# Nanobody substitutions against a Clostridium DUF4325 domain-containing protein

Target sequence: MKEVKVRDLIGSELKNEDAIILKGLIAENLQNKIVLDFEDTKTIPGTFFASLLTDLISTKTREYIASNVVVKNLSNESDFKRVLLGTSMC

Starting nanobody, numbered sequentially: QVQLVESGGGLVQPGGSLRLSCAASGSTYPFDLMGWYRQAPGEQRESVASMTELGTPFYADSVKGRFTISRDNAKNTVALQMNSLKPEDTAVYYCHAIRLGYYSGSRYWGQGTQVTVSS

The two are predicted to dock like this:
């Protein structure tokens, strides 16, 4: 299990383009479980989570990702879970 | 001491091509991720492309289909083939590398190379 401090690897302000960095790190470490620590990051827009998770979900199941990715210190964790679990918009 | 040194920048006409290269020294094993950021005048630095140690590429939407990233893990190099260049691609391009430890990670930057797309 690896723990990644997102601020240290990408910076405190995460733009949608920065998702290409983090999704690569998740994809290569997913089978070993990965912890994403968002301590000291700015508010993260829901579009960042969509950018991050959409490609991963297309190659792995939502359940597999949910079982192997843990988030910490994320002020809007509900947005992360909503994108990951595929909340009905209807 | 890890050092990243970029090369291959320059001036090119719209529709032209450039190939950027980045060599890492001071490390005997591959990075978990290598990639490229760019920064245009008056803008924030943005990620362009990345490639994992196993060779999986990722691209920003603005460059998909035009740019191709590649790595040589034995030489600790990453390259960016830039085709169909547009004036909007004008920026300083920075080599970027990430190494993950068991409980920590490190991020490394090059000094940057200028790419100018202009007639």
């Amino acid at each position: 299990m690896k723990e990644v401090k997102v601020r240290d690897l990408i910076g405190s302000e995460l733009k949608n383009e920065d998702a290409i960095i983090l999704k690569g790190l998740i994809a290569e470490n997913l089978q070993n479980k990965i912890v994403l620590d968002f301590e000291d990051t700015k508010t993260i827009p829901g579009t960042f989570f969509a950018s991050l998770l959409t490609d991963l979900i297309s190659t792995k199941t939502r359940e597999y990702i949910a079982s192997n990715v843990v988030v910490k210190n994320l002020s809007n964790e509900s947005d992360f879970k909503r994108v990951l679990l595929g909340t009905s918009m209807c | 001491q890890v050092q990243l040194v970029e090369s291959g920048g320059g001036l090119v006409q719209p529709g032209g091509s450039l190939r950027l290269s980045c060599a890492a020294s001071g490390s005997t094993y591959p990075f978990d991720l290598m990639g490229w950021y760019r920064q245009a005048p008056g803008e924030q630095r943005e990620s362009v492309a990345s490639m994992t140690e196993l060779g999986t590429p990722f691209y920003a939407d603005s460059v998909k289909g035009r740019f191709t990233i590649s790595r040589d893990n034995a030489k600790n190099t990453v390259a960016l083939q830039m085709n169909s260049l547009k004036p909007e691609d004008t920026a300083v391009y920075y080599c970027h590398a990430i190494r993950l430890g068991y409980y920590s990670g490190s991020r490394y930057w090059g000094q940057g190379t200028q790419v100018t797309v202009s007639s």

All structures and binding outcomes here are computational predictions, not measurements.

## Trial 1: G101Y + Y103E

How do these CDR3 substitutions compare with the starting baseline?

Prediction: They are expected to hurt. The originals only graze target Lys2 and Glu3, and the variant cannot be placed reliably. Lost glycine flexibility or repulsion from Glu3 might contribute.

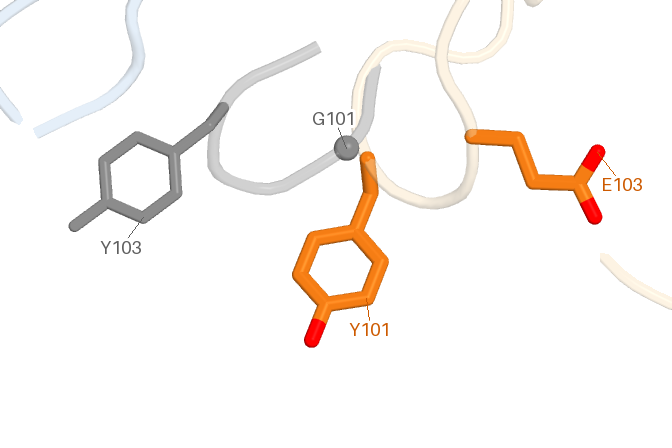
G101Y + Y103E overlaid on the baseline, old side chains gray and new orange, with no target residue (otherwise blue) near enough to show. These views use one predicted model apiece and draw its polar contacts as dashes; the text follows the consensus of the predictions, so the two can differ.

## Trial 2: D32V + I98S

What if CDR1 loses a charge and CDR3 a hydrophobic side chain?

Prediction: The effect is negative, and the pose uncertain. Valine cannot reproduce Asp32's salt bridge to target Lys2, and serine is a poor substitute for Ile98 against target Leu9 and Leu25.

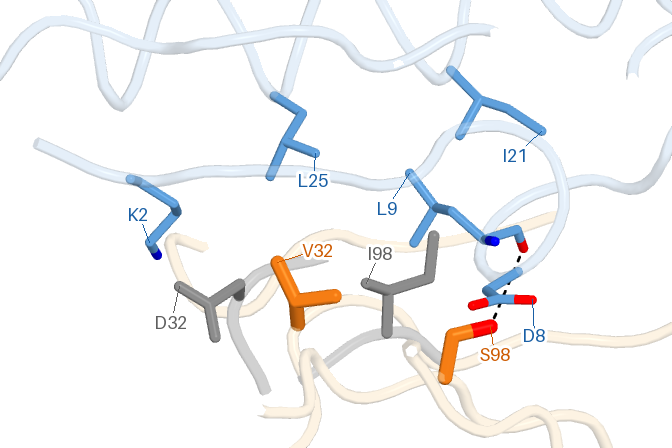
D32V + I98S near target Lys2, Leu9 and Leu25.

## Trial 3: F58Y + Y102R

Does adding a CDR2 hydroxyl and a CDR3 charge matter?

Prediction: The pair is expected to help and becomes the baseline. Tyr58 preserves the ring's packing on target Ile20, Lys23 and Gly24. Unlike the loosely touching tyrosine, Arg102 forms a backbone-to-backbone hydrogen bond with target Glu3. Binder Tyr37 also bonds to target Asp18.

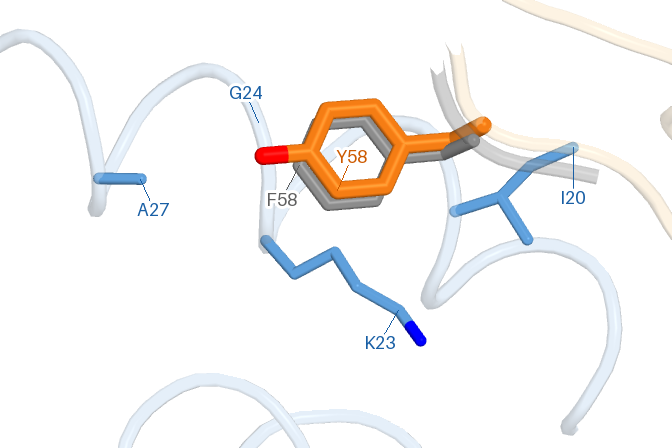
F58Y beside target Ile20, Lys23 and Gly24.

## Trial 4: L54S + R107A

What do smaller residues in CDR2 and CDR3 do?

Prediction: The effect is positive, so both carry forward. Ser54 hydrogen-bonds to target Glu28, plausibly suiting that acid better than leucine's packing. Ala107 still touches target Leu9 but loses arginine's backbone bond there and its Ile10 contact. Framework contacts rearrange, with binder Glu46 gaining a salt bridge to target Lys15.

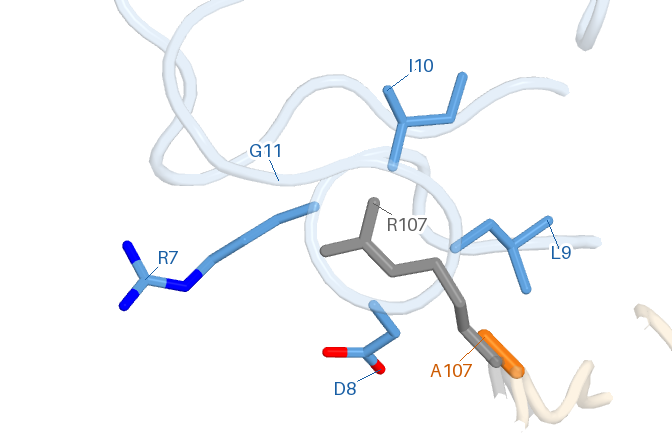
R107A beside target Leu9 and Ile10.

## Trial 5: T52K + Y58R

Can CDR2 take these positive charges?

Prediction: They are expected to hurt badly, leaving no dependable pose. Thr52 and Tyr58 both lie against target Gly24, where long charged chains may fit poorly.

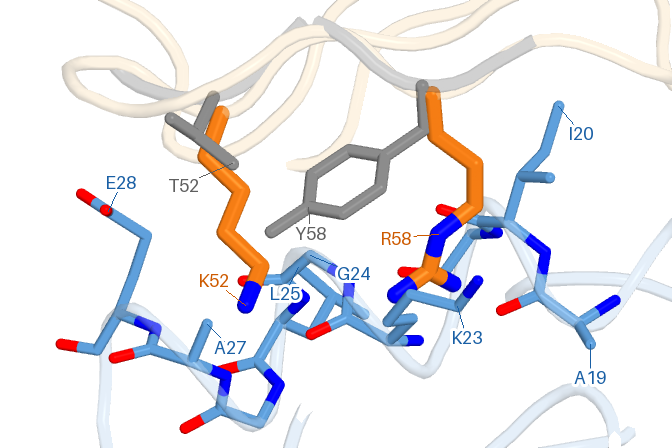
T52K + Y58R overlaid on the baseline near target Ile20, Gly24 and Glu28.

## Trial 6: D32N + L100D

What if an acid moves from CDR1 to CDR3?

Prediction: The effect is negative. Asp100 takes over the salt bridge to target Lys2, while Asn32 makes no lasting contact. Leucine's packing on target Val4 and Leu25 disappears, and a charge probably suits those nonpolar neighbors poorly.

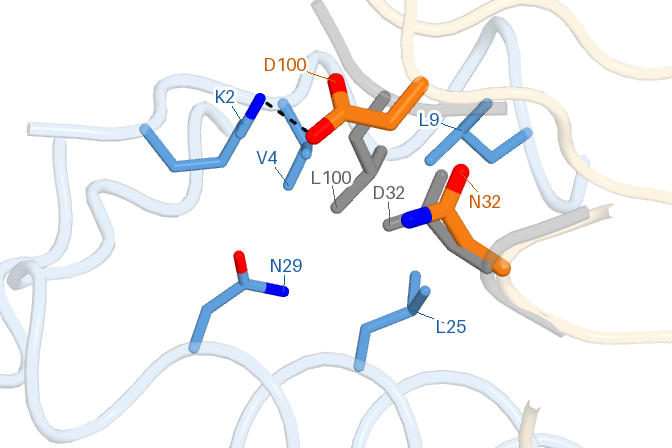
D32N + L100D near target Lys2, Val4 and Leu25.

## Trial 7: L33Q + Y59V

How does a polar CDR1 residue fare with a smaller CDR2 residue?

Prediction: Little change is expected, and the baseline stays. Leu33 packs on target Ile21, Gly24 and Leu25, whereas Gln33 touches Leu25 and hydrogen-bonds to Ile21's backbone. Position 59 remains peripheral, and binder Ser50 loses its bond to target Ile20.

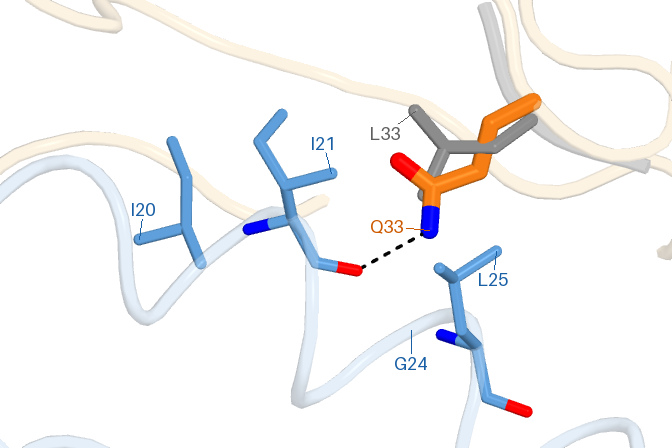
L33Q beside target Ile21, Gly24 and Leu25.

## Trial 8: L100H + G105F

What happens with these rings in CDR3?

Prediction: They are expected to hurt. Phe105 reaches target Lys2, Val4, Leu9 and Leu25, covering Leu100's former patch, while His100 only brushes Lys2. Covering that patch from elsewhere apparently does not suffice.

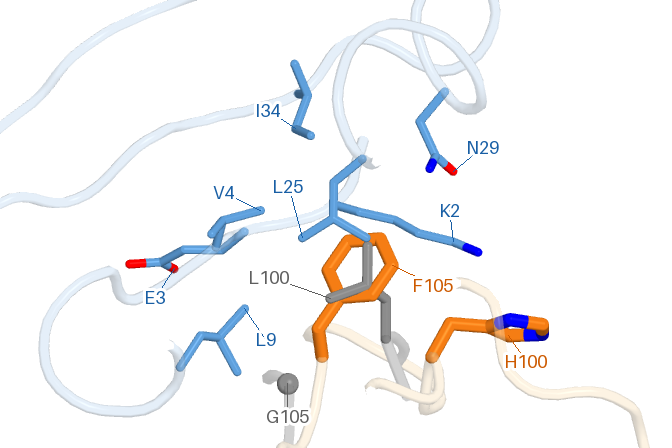
L100H + G105F near target Lys2, Val4, Leu9 and Leu25.

## Trial 9: Y58N + I98M

Can an amide in CDR2 and methionine in CDR3 serve?

Prediction: The effect is strongly negative, with no reliable placement. Asparagine lacks Tyr58's broad face for the target helix, and methionine lacks Ile98's branched shape against target Leu9 and Leu25. Either could matter.

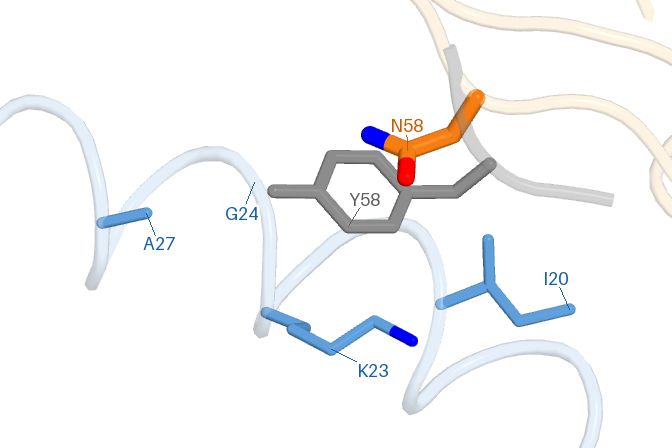
Y58N near target Ile20, Lys23 and Gly24.

## Trial 10: Y59L + L100F

What about swapping ring and leucine between CDR2 and CDR3?

Prediction: The swap is expected to hurt. Local contacts do not explain why: Phe100 keeps leucine's partners and position 59 still skims target Ile20. Farther away, binder Glu46 and Ser47 lose their bonds to target Lys15 and Asp18.

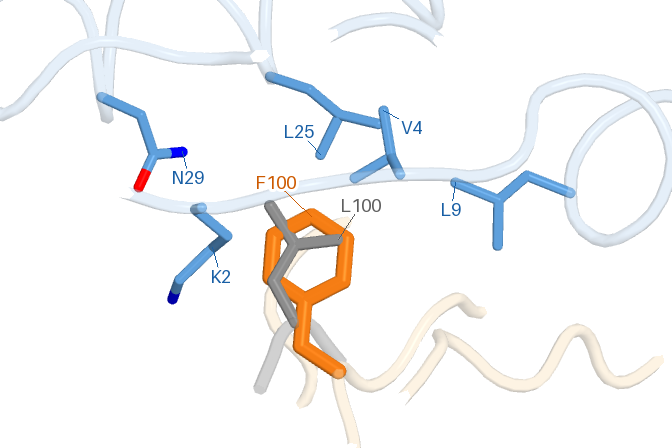
L100F beside target Lys2, Val4 and Leu25.

## Trial 11: S54H + H96L

What if CDR2 gains a histidine and CDR3 loses one?

Prediction: The effect is about neutral, so neither is kept. His54 retains serine's hydrogen bond to target Glu28 and adds packing. Leu96 gives up histidine's bond to target Leu9's backbone. The Lys15 salt bridge vanishes here too, so its loss need not be costly.

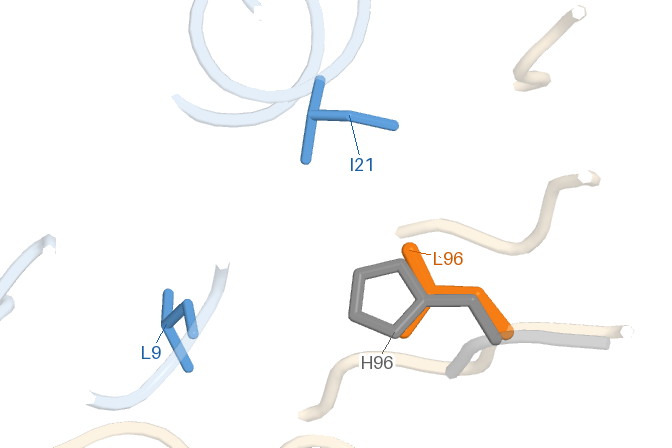
H96L near target Leu9 and Ile21.

## Trial 12: S50Y + L100A

How does enlarging a CDR2 residue while trimming CDR3 fare?

Prediction: No clear change is expected, and the baseline stands. Tyr50 trades serine's backbone bond to target Ile20 for packing on Ile20 and Ile21. Ala100 touches only target Lys2. The new packing may offset the lost Val4 and Leu25 contacts.

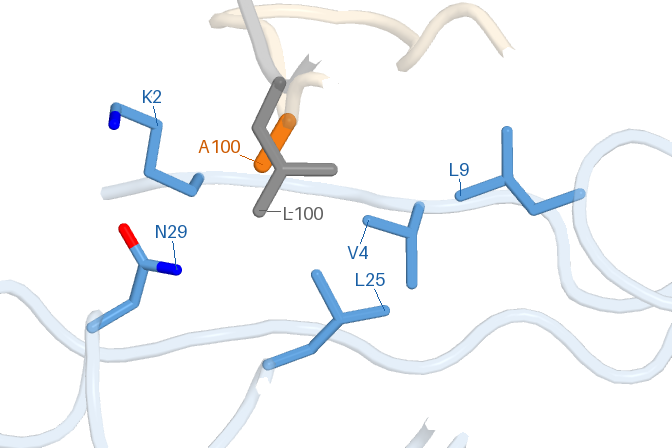
L100A near target Lys2, Val4 and Leu25.

## Trial 13: T52E + S104A

What does an acid in CDR2 do alongside alanine in CDR3?

Prediction: The effect is heavily negative, and the pose unresolved. Ser104 hardly meets the target, so suspicion falls on Glu52, which could crowd target Gly24 and repel Glu28.

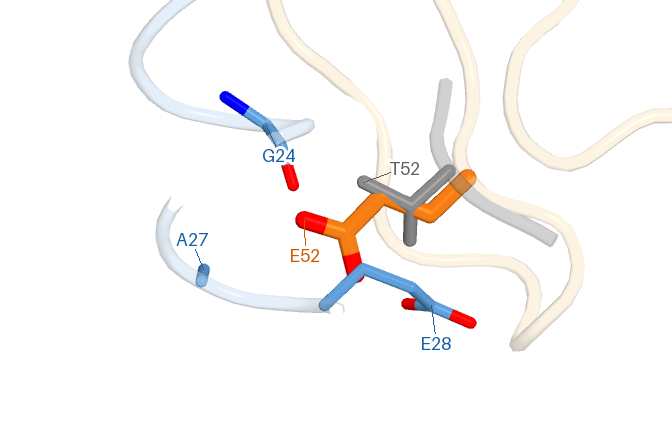
T52E near target Gly24 and Glu28.

## Trial 14: T52R + A107F

How do larger residues in CDR2 and CDR3 compare?

Prediction: They are expected to hurt severely, with no trustworthy pose. Either charge at position 52 now accompanies a large loss, suggesting limited room beside target Gly24. Phe107 might also crowd target Leu9.

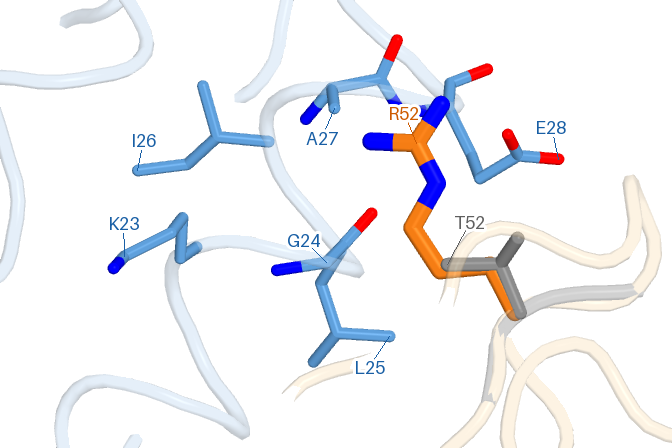
T52R overlaid on the baseline near target Gly24 and Glu28.

## Trial 15: I98T + G105L

What follows from threonine and leucine in CDR3?

Prediction: The effect is sharply negative, and placement is uncertain. Threonine offers target Leu9 and Leu25 less nonpolar surface than Ile98, while replacing Gly105, which grazes Leu9, could strain the loop.

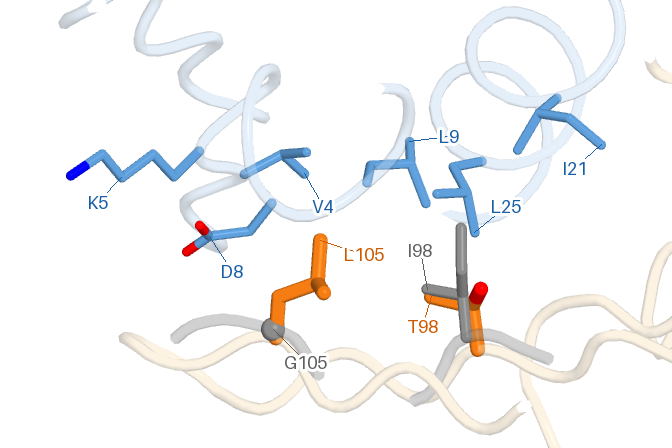
I98T + G105L near target Val4, Leu9 and Leu25.

## Trial 16: L33Q + S50T

How does CDR1 glutamine fare with threonine in CDR2?

Prediction: This pair is expected to help and becomes the baseline. Gln33 hydrogen-bonds to the backbones of target Ile21 and Leu25 while keeping leucine's packing on Gly24 and Leu25. Thr50, with its extra methyl, exchanges serine's hydrogen bond for packing on target Ile20 and Ile21. L33Q with Y59V is neutral, so the combination may matter.

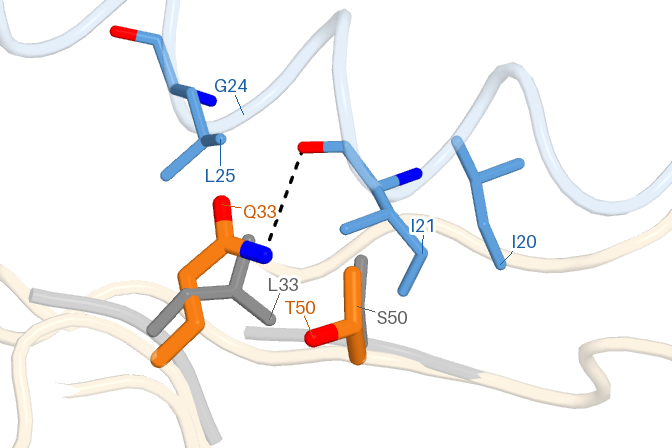
L33Q + S50T against target Ile20, Ile21, Gly24 and Leu25.

## Trial 17: T50A + A107G

What does trimming both CDR2 and CDR3 do?

Prediction: The effect is roughly nil, leaving the baseline unchanged. Ala50 loosens threonine's packing on target Ile20 and Ile21. Gly107 trades alanine's contact with target Leu9 for a backbone bond to Asp8, and binder Tyr37 and Trp109 reach target Ile10, possibly compensating.

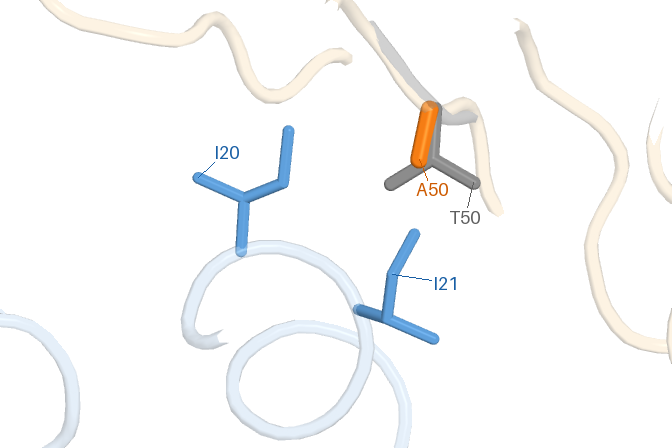
T50A beside target Ile20 and Ile21.

## What this target wants

The best design, from trial 16, carries L33Q + S50T + L54S + F58Y + Y102R + R107A. Its predicted binding is far better than the start's, with moderate confidence in the interface.

Final sequence: QVQLVESGGGLVQPGGSLRLSCAASGSTYPFDQMGWYRQAPGEQRESVATMTESGTPYYADSVKGRFTISRDNAKNTVALQMNSLKPEDTAVYYCHAIRLGRYSGSAYWGQGTQVTVSS

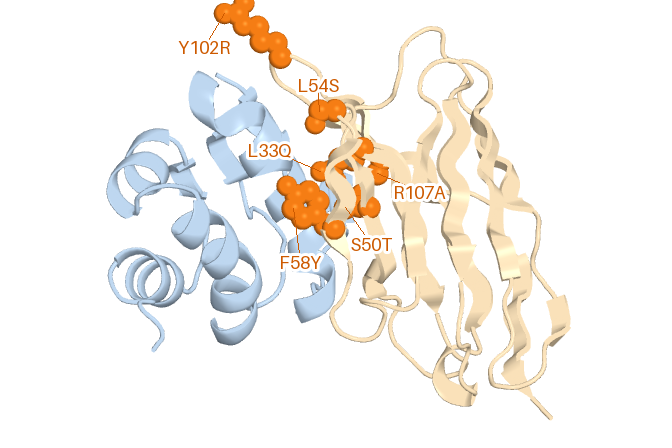
The final complex, target pale blue and binder pale orange, with substituted side chains as orange spheres.

Because substitutions come in pairs, individual preferences are inferences. Along the target helix from Ile20 to Glu28, the predictions favor an aromatic ring at binder position 58, compact Thr52, Gln33 paired with Thr50, and a hydrogen-bond donor at 54. Framework Glu46 and Ser47 extend the interface to target Lys15 and Asp18.

In CDR3, the predictions favor Ile98 and a small residue at 107 against target Leu9, with Leu100 near Lys2, although alanine there is tolerated alongside Tyr50. They disfavor long charged residues at 52, replacing Ile98 or the ring at 58, an acid or ring at 100, and bulk at Gly101 or Gly105.